# Tuning a minibinder against a glycosyl transferase domain

Target sequence: MRNGMPLLEAAFSRCAIVANDIPSYREIWGDTALYFRTNDAASLAENIRLLNADRPMRRAYAELAYTRARERFTTKRMIDECLALYRSLRSARVRAA

Starting binder sequence: DDDKLFFVFAIRIKFNDDDDDDQIFVVPNFLRDDNAKDFEVVVYDDDDNKPILAIVITKDGKATPTAFTDKITVELVGISADDDDGRVTATNN

Computed backbone of the complex, before any changes:
Amino acid sequence: MRNGMPLLEAAFSRCAIVANDIPSYREIWGDTALYFRTNDAASLAENIRLLNADRPMRRAYAELAYTRARERFTTKRMIDECLALYRSLRSARVRAA
Amino acid sequence: DDDKLFFVFAIRIKFNDDDDDDQIFVVPNFLRDDNAKDFEVVVYDDDDNKPILAIVITKDGKATPTAFTDKITVELVGISADDDDGRVTATNN
């Protein structure tokens, strides 16, 4: 896939993930990410604040996210999930030309 | 075909300490509609209540992360120049 998706980069970088609370992210990350209320800036700020204050929590979420990504993205499932997410995110005009 | 989701970028927050790669990855994935407005986040430190970072995403889709302390580095990630019609560009500093 040539369409550099930040979700794939996050998955393989061992980062604690804070994501918008939408069904497609819940499907991908389950309990291995923190979710801020959909498009809610204060909720996002709160999640970042928690991770900033608690390094063991950051590390734990980072390891969980990496493990989840390895399990979910090592087969054709990875390709199918990325394509589906990309379409639901309005990948806008994917033009492979 | 729907306007509910517009995914363009992530924001990486890296902690400038001696430990390995303690990073946070924010995946905002904003819903865009006719009433879109600027999205502004300021995060404060628990210890001294001073701002440590801000994230501003304009209704035009430009994202500007800013660090207010030398204890972190913030940056845009995955602003894809590979999408010919990307609606969001990396913001200038």
């Amino acid at each position: 896939m040539r369409n550099g998706m930040p979700l794939l980069e996050a998955a393989f970088s061992r980062c604690a993930i804070v994501a918008n609370d939408i069904p497609s992210y819940r499907e991908i990350w389950g309990d291995t990410a923190l979710y801020f209320r959909t498009n809610d800036a204060a909720s996002l700020a709160e999640n970042i604040r928690l991770l900033n204050a608690d390094r063991p929590m950051r590390r734990a979420y980072a390891e969980l996210a990496y493990t989840r990504a390895r399990e979910r993205f090592t087969t054709k499932r990875m390709i199918d999930e990325c394509l589906a997410l990309y379409r639901s995110l309005r990948s806008a005009r994917v033009r492979a030309a | 075909d729907d306007d509910k989701l517009f995914f363009v970028f992530a924001i990486r927050i890296k902690f400038n300490d001696d430990d390995d790669d303690d990073q946070i990855f924010v995946v905002p994935n904003f819903l865009r509609d006719d009433n879109a407005k600027d999205f502004e986040v300021v995060v404060y430190d628990d210890d001294d209540n001073k701002p440590i970072l801000a994230i501003v995403i304009t209704k035009d889709g430009k994202a500007t992360p800013t660090a207010f302390t030398d204890k972190i580095t913030v940056e845009l990630v995955g602003i894809s120049a590979d999408d010919d019609d990307g609606r969001v560009t990396a913001t200038n500093n």

The target is a glycosyl transferase family 1 domain-containing protein from Acidobacteriota, possibly just one domain of it. Its site combines a strand, running from Ala16 to Asn20, with neighbouring helices that present nonpolar Leu44, Ala45 and Ile48 and positively charged Arg49, Arg55 and Arg58.

The 93-residue binder pairs its second strand with that target strand through backbone hydrogen bonds. Its first and third strands lie against the helices, and an aspartate-rich loop faces the arginines.

Nothing here has been assayed: all structures and all effects on binding are a model's predictions. Each round makes substitutions in the parent sequence, the best binder up to that point, and is compared with it.

## Round 1: position 6

Binder Phe6, in the first strand, only grazes target Leu89. What happens with isoleucine in place of Phe6?

Prediction: The substitution is predicted to be neutral, and the parent sequence stays. Ile6 finds no lasting partner and the binder settles a little differently. The aromatic ring probably contributes little from this marginal position.

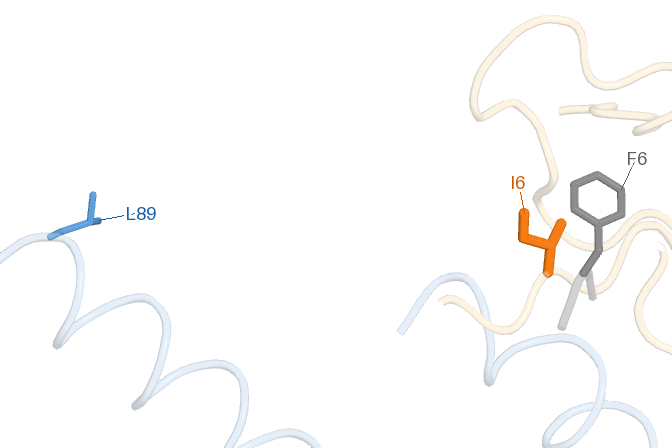
Isoleucine in place of binder Phe6 near target Leu89, with the old side chain gray, the new one orange and the target blue. These views use one predicted model apiece and draw its polar contacts as dashes; only those that persist from model to model count as bonds in the text.

## Round 2: position 23

In the second strand, binder Gln23 rests against target Cys15 and pairs its backbone with target Ala16. What does leucine in place of Gln23 do?

Prediction: Predicted affinity is essentially unchanged, so leucine is not kept. Leu23 makes the same contacts, suggesting that the glutamine amide is unnecessary here.

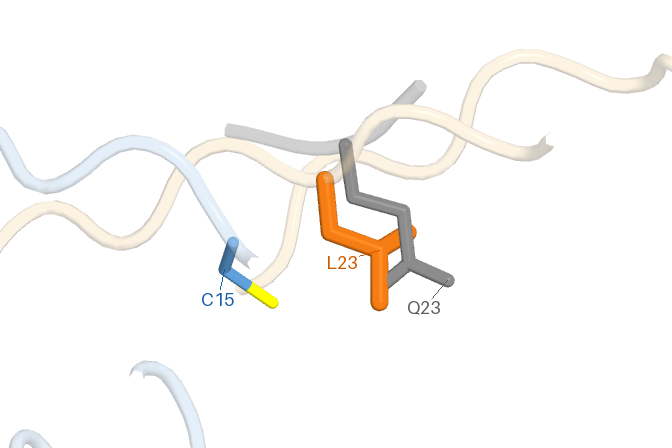
Leucine in place of binder Gln23, beside target Cys15.

## Round 3: positions 6 and 15

Binder Phe6 brushes target Leu89, while Phe15, also in the first strand, lies against target Asn52 and Arg58. How does methionine in place of both fare?

Prediction: The variant comes out level in the prediction and is set aside. Met6 has no steady contact, and Met15 retains only Arg58. The binder repositions and its Asp20 forms salt bridges with target Arg55 and Arg58, which may offset the lost packing.

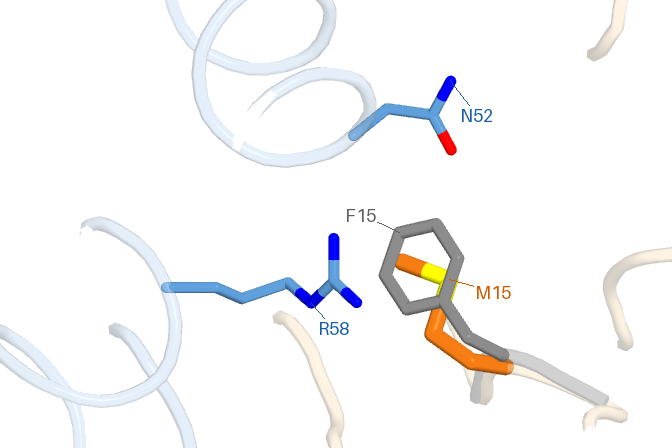
Methionine in place of binder Phe15, with target Asn52 and Arg58.

## Round 4: position 42

Binder Val42, in the third strand, makes glancing contact with target Ala45. What follows from phenylalanine in place of Val42?

Prediction: There is no predicted gain or loss, and valine remains. Phe42 hardly reaches Ala45 either. Side chains alternate between the faces of a strand, so the added bulk probably points away from the target.

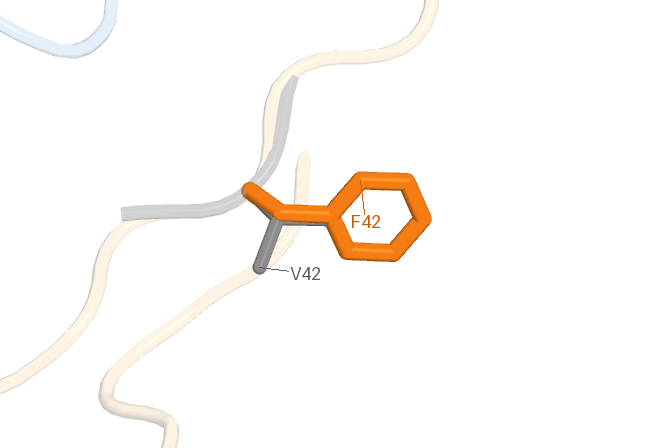
Phenylalanine in place of binder Val42, with no target residue near enough to draw.

## Round 5: position 23

Binder Gln23 meets target Cys15 and hydrogen-bonds to the backbone of target Ala16. What about asparagine in place of Gln23?

Prediction: This too is predicted to be neutral and is not adopted. The shorter Asn23 loses Cys15 as the binder shifts, but keeps the backbone bond. That bond, shared with the leucine variant, may matter more than the side-chain contact.

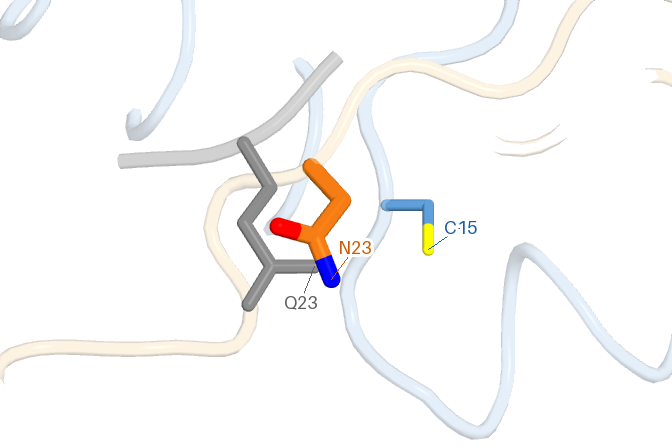
Asparagine in place of binder Gln23, near target Cys15.

## Round 6: positions 41 and 43

In the third strand, binder Val41 nestles against target Ala41, Leu44 and Ala45, and binder Val43 against target Ala45, Ile48 and Arg49. What is the effect of alanine in place of Val41 and methionine in place of Val43?

Prediction: The variant is predicted to bind far worse and is discarded. No reliable binding arrangement emerges, so its contacts are unknown. Shortening one side chain while lengthening its neighbour may spoil the fit against the helix, but this round cannot separate the two effects.

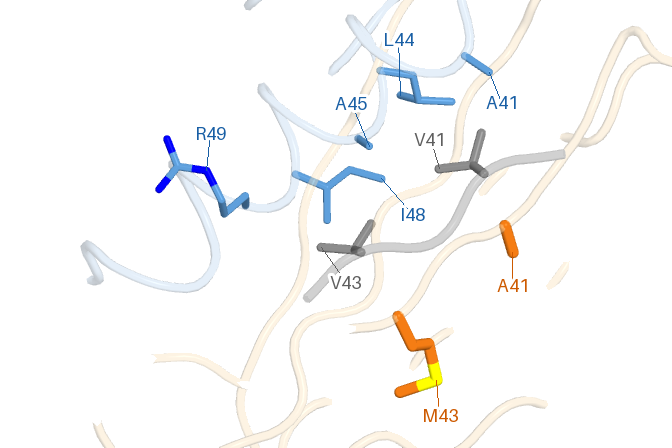
Alanine in place of binder Val41 and methionine in place of Val43, overlaid on the parent's pose beside target Ala41, Leu44, Ala45, Ile48 and Arg49.

## Round 7: positions 13 and 87

Binder Ile13, in the first strand, leans on target Ile48, while binder Arg87 sits in a loop without a steady partner. What comes of glutamine in place of Ile13 and lysine in place of Arg87?

Prediction: Predicted affinity holds about steady, and neither is retained. Lys87 stays unengaged, while Gln13 hydrogen-bonds to target Asn52 and Arg58. The binder moves and its Ile11 takes over Ile48, plausibly making up for the missing isoleucine.

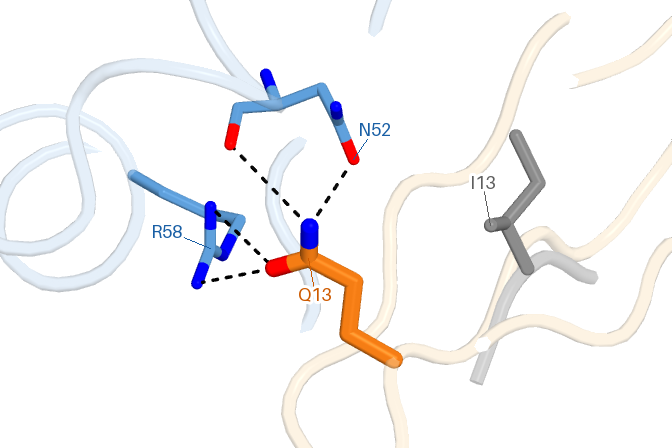
Glutamine in place of binder Ile13 near target Asn52 and Arg58, with the old binder overlaid on the new pose.

## Round 8: positions 15 and 58

Binder Phe15 contacts target Asn52 and Arg58, and binder Thr58, in the fourth strand, has no regular contact. How does the design respond to leucine in place of Phe15 and aspartate in place of Thr58?

Prediction: The pair is predicted to be neutral, leaving the parent sequence as it is. Binder Asp58 makes no lasting contact. Leu15, like methionine, keeps only target Arg58, so a ring against Asn52 appears dispensable.

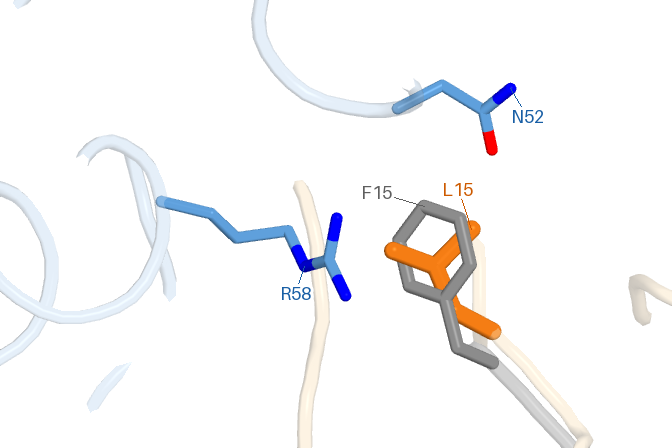
Leucine in place of binder Phe15, with target Asn52 and Arg58.

## Round 9: positions 43 and 77

Binder Val43 sits against target Ala45, Ile48 and Arg49, and binder Val77, in the sixth strand, skims target Pro6 and Glu9. What happens with tyrosine in place of Val43 and alanine in place of Val77?

Prediction: The result is a large predicted loss, and both are dropped. The model cannot place this binder with confidence. As in round 6, position 43 has grown, which suggests limited room there, although Ala77 could also contribute, perhaps by loosening the binder's fold.

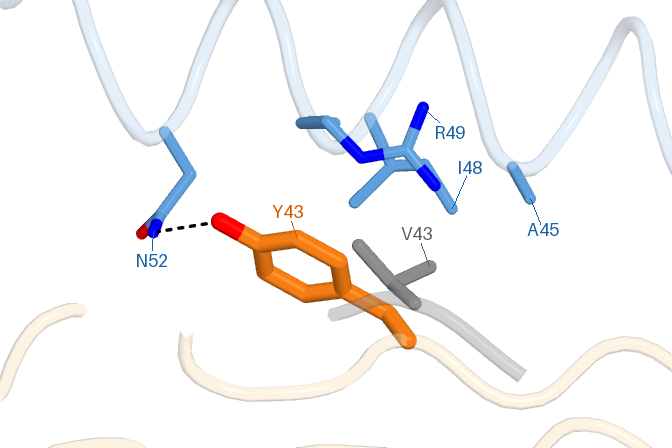
Tyrosine in place of binder Val43, with target Ala45, Ile48, Arg49 and Asn52.

## Round 10: positions 7 and 15

In the first strand, binder Phe7 has no steady target contact, whereas Phe15 touches target Asn52 and Arg58. What do proline in place of Phe7 and histidine in place of Phe15 bring?

Prediction: The variant comes out about even in the prediction and is not carried forward. Pro7 stays out of contact. His15 lies against Arg58 and hydrogen-bonds to Asn52, so this spot seems to accept polar and nonpolar side chains alike.

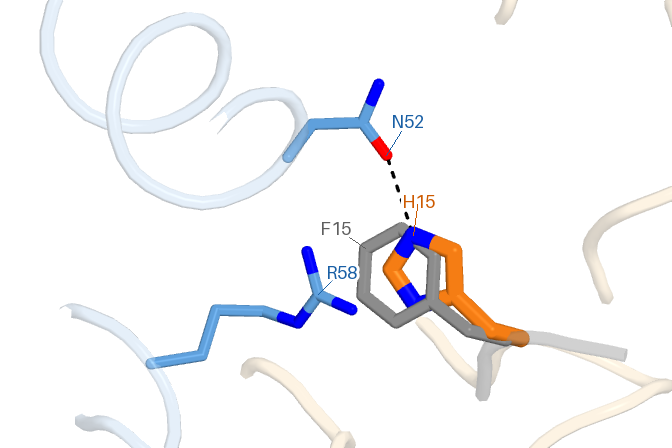
Histidine in place of binder Phe15, with target Asn52 and Arg58.

## Round 11: position 41

Binder Val41 fits against target Ala41, Leu44 and Ala45. What does isoleucine in place of Val41 do?

Prediction: Predicted affinity scarcely moves, and valine stays. Ile41 touches the same residues, so its extra carbon apparently fits without adding useful packing.

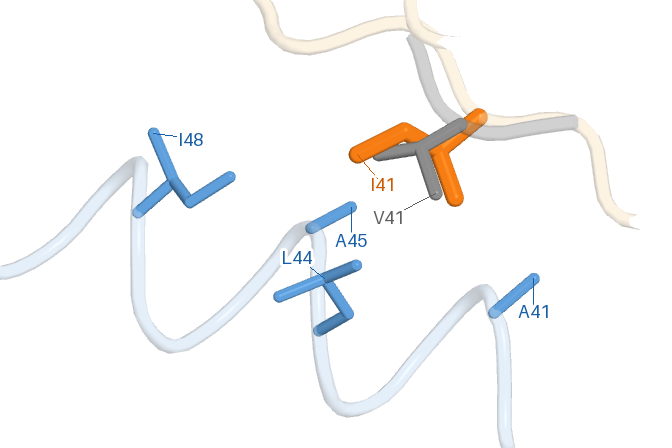
Isoleucine in place of binder Val41, with target Ala41, Leu44, Ala45 and Ile48.

## Round 12: position 31

Binder Leu31, at the end of the second strand, lightly touches target Asn39. How does threonine in place of Leu31 fare?

Prediction: The variant is predicted to bind better and becomes the parent sequence. The binder adjusts its position, but Thr31 has no steady partner, so the contacts do not explain the result. A small, polar residue that favors strands may simply suit this edge better than leucine.

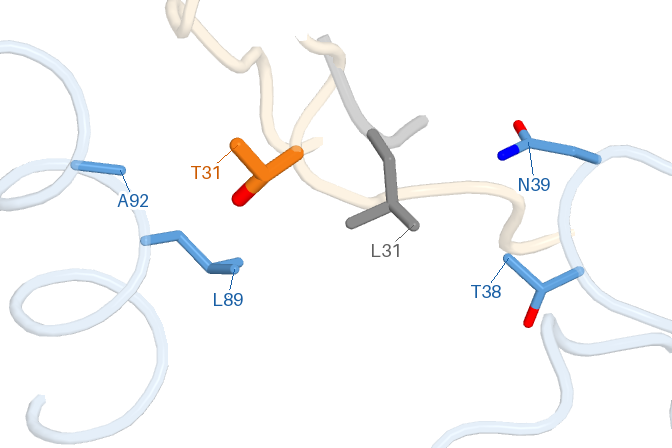
Threonine in place of binder Leu31, with target Thr38, Asn39, Leu89 and Ala92.

## Round 13: positions 10 and 28

Binder Ala10, in the first strand, just reaches target Pro6, and binder Pro28, in the second, grazes target Asn20 and Phe36. What follows from arginine in place of Ala10 and alanine in place of Pro28?

Prediction: The pair comes out ahead in the prediction, and both join the parent sequence. Arg10 now lies against Pro6, while Ala28 remains marginal. The binder reseats, bringing its Phe25 against target Pro6 and Leu7, though its Arg12 loses a salt bridge to target Glu9. Arginine's reach may help, as may removing a proline from a pairing strand, but neither is tested alone.

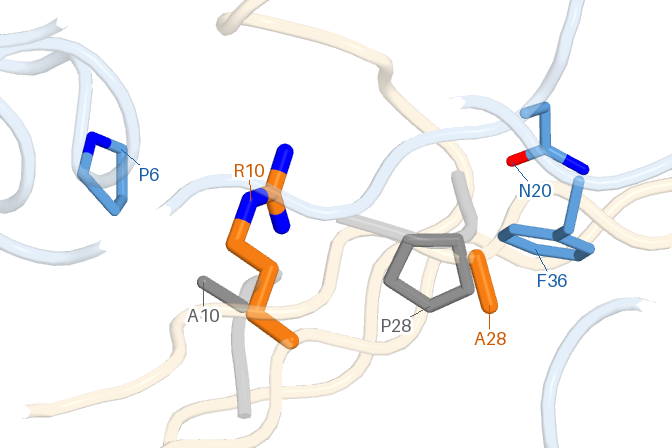
Arginine in place of binder Ala10 and alanine in place of Pro28, with target Pro6, Asn20 and Phe36.

## Round 14: position 25

Binder Phe25 covers target Pro6, Leu7, Ala10 and Cys15, and its backbone pairs with target Ala16 and Val18. What is the effect of aspartate in place of Phe25?

Prediction: The substitution is predicted to be neutral and is not kept. Asp25 gives up Pro6 and Leu7 but preserves the backbone pairing. With the binder displaced, its Val8 reaches Pro6 and its Arg10 forms a salt bridge with target Glu9. These may compensate for putting a charge on a nonpolar patch.

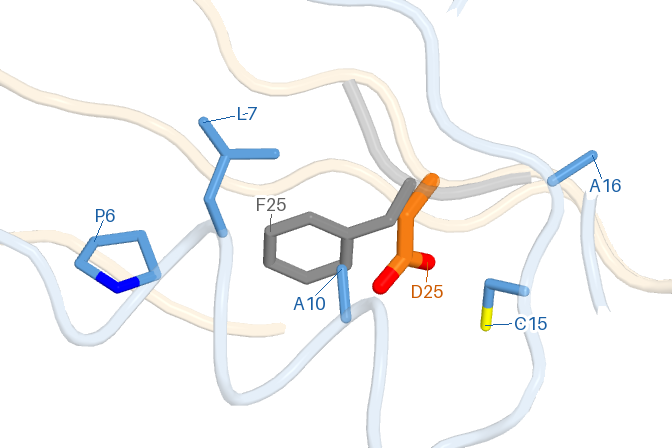
Aspartate in place of binder Phe25, with target Pro6, Leu7, Ala10, Cys15 and Ala16.

## Round 15: positions 28 and 41

Binder Ala28 brushes target Asn20 and Phe36, and binder Val41 contacts target Ala41, Leu44 and Ala45. What about glycine in place of Ala28 and alanine in place of Val41?

Prediction: Predicted affinity stays much the same, and the parent sequence stands. Gly28 remains peripheral, and the new alanine loses only target Ala45 as the binder shifts. Its tolerance here points toward Met43 as the problem in round 6, though the surrounding sequence differs.

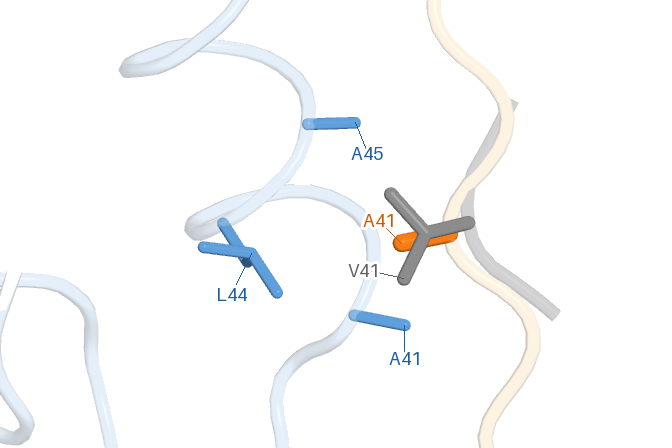
Alanine in place of binder Val41, with target Ala41, Leu44 and Ala45.

## Round 16: positions 23 and 30

In the second strand, binder Gln23 meets target Cys15 and the backbone of Ala16, while binder Phe30 now rests on target Asn39. What happens with valine in place of Gln23 and isoleucine in place of Phe30?

Prediction: Predicted affinity increases, and both are carried forward. Val23 preserves the glutamine's contacts. Ile30 only skims Asn39, which instead hydrogen-bonds to binder Thr31, and binder Asp19 gains a salt bridge to target Arg59. Valine and isoleucine branch close to the backbone and favor strands, so they may steady the pairing strand, but the credit cannot be divided.

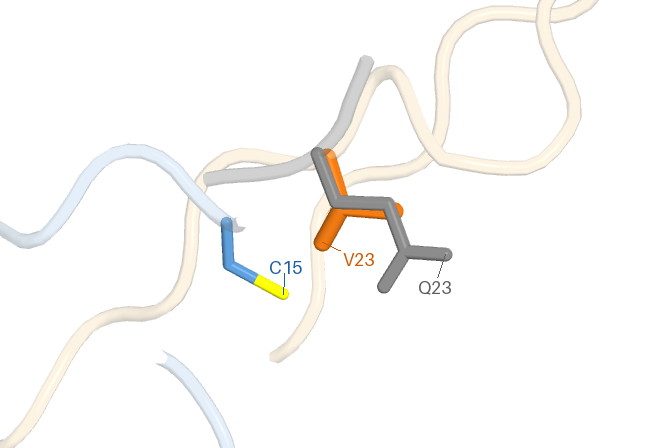
Valine in place of binder Gln23, beside target Cys15.

## The resulting design

The best design carries Arg10, Val23, Ala28, Ile30 and Thr31. It is predicted to bind far better than the starting binder, with a confidently modelled interface.

Final binder sequence: DDDKLFFVFRIRIKFNDDDDDDVIFVVANITRDDNAKDFEVVVYDDDDNKPILAIVITKDGKATPTAFTDKITVELVGISADDDDGRVTATNN

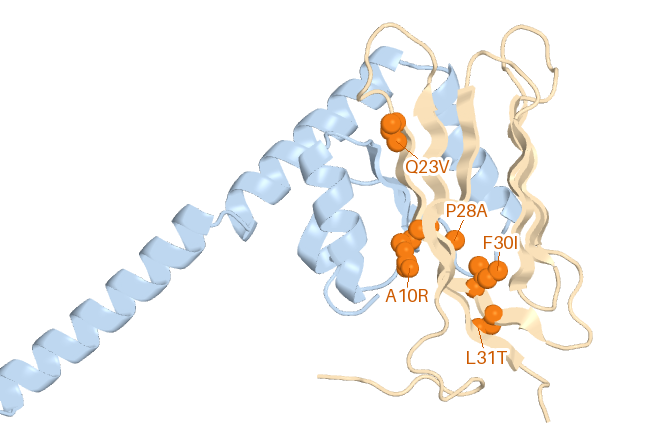
The final complex, with the target pale blue, the binder pale orange and side chains that differ from the start as orange spheres.

## What does this target want from a binder?

The predictions favor a binder strand whose backbone, at positions 23 to 29, pairs with target Ala16, Val18 and Asn20. Strand-forming residues seem to suit it, including Val23, Ile30 and a polar Thr31 beside target Asn39. Alanine at binder position 28 and arginine at 10, against target Pro6, are favored as a pair.

Compact nonpolar side chains at binder positions 41 and 43 fit the target helix spanning Ala41 to Arg49. Position 41 accepts alanine, valine or isoleucine. Enlarging Val43 is the main thing to avoid: both variants that do so show large predicted losses, although each carries a second substitution.

Binder aspartates 17, 18, 19 and 22 complement target Arg55, Arg58 and Arg59 throughout the acidic loop's modelled contact, though none is tested by substitution. Binder positions 13, 15 and 25 touch the target yet tolerate polar replacements, and the substitutions tried at peripheral positions 6 and 42 bring no predicted benefit.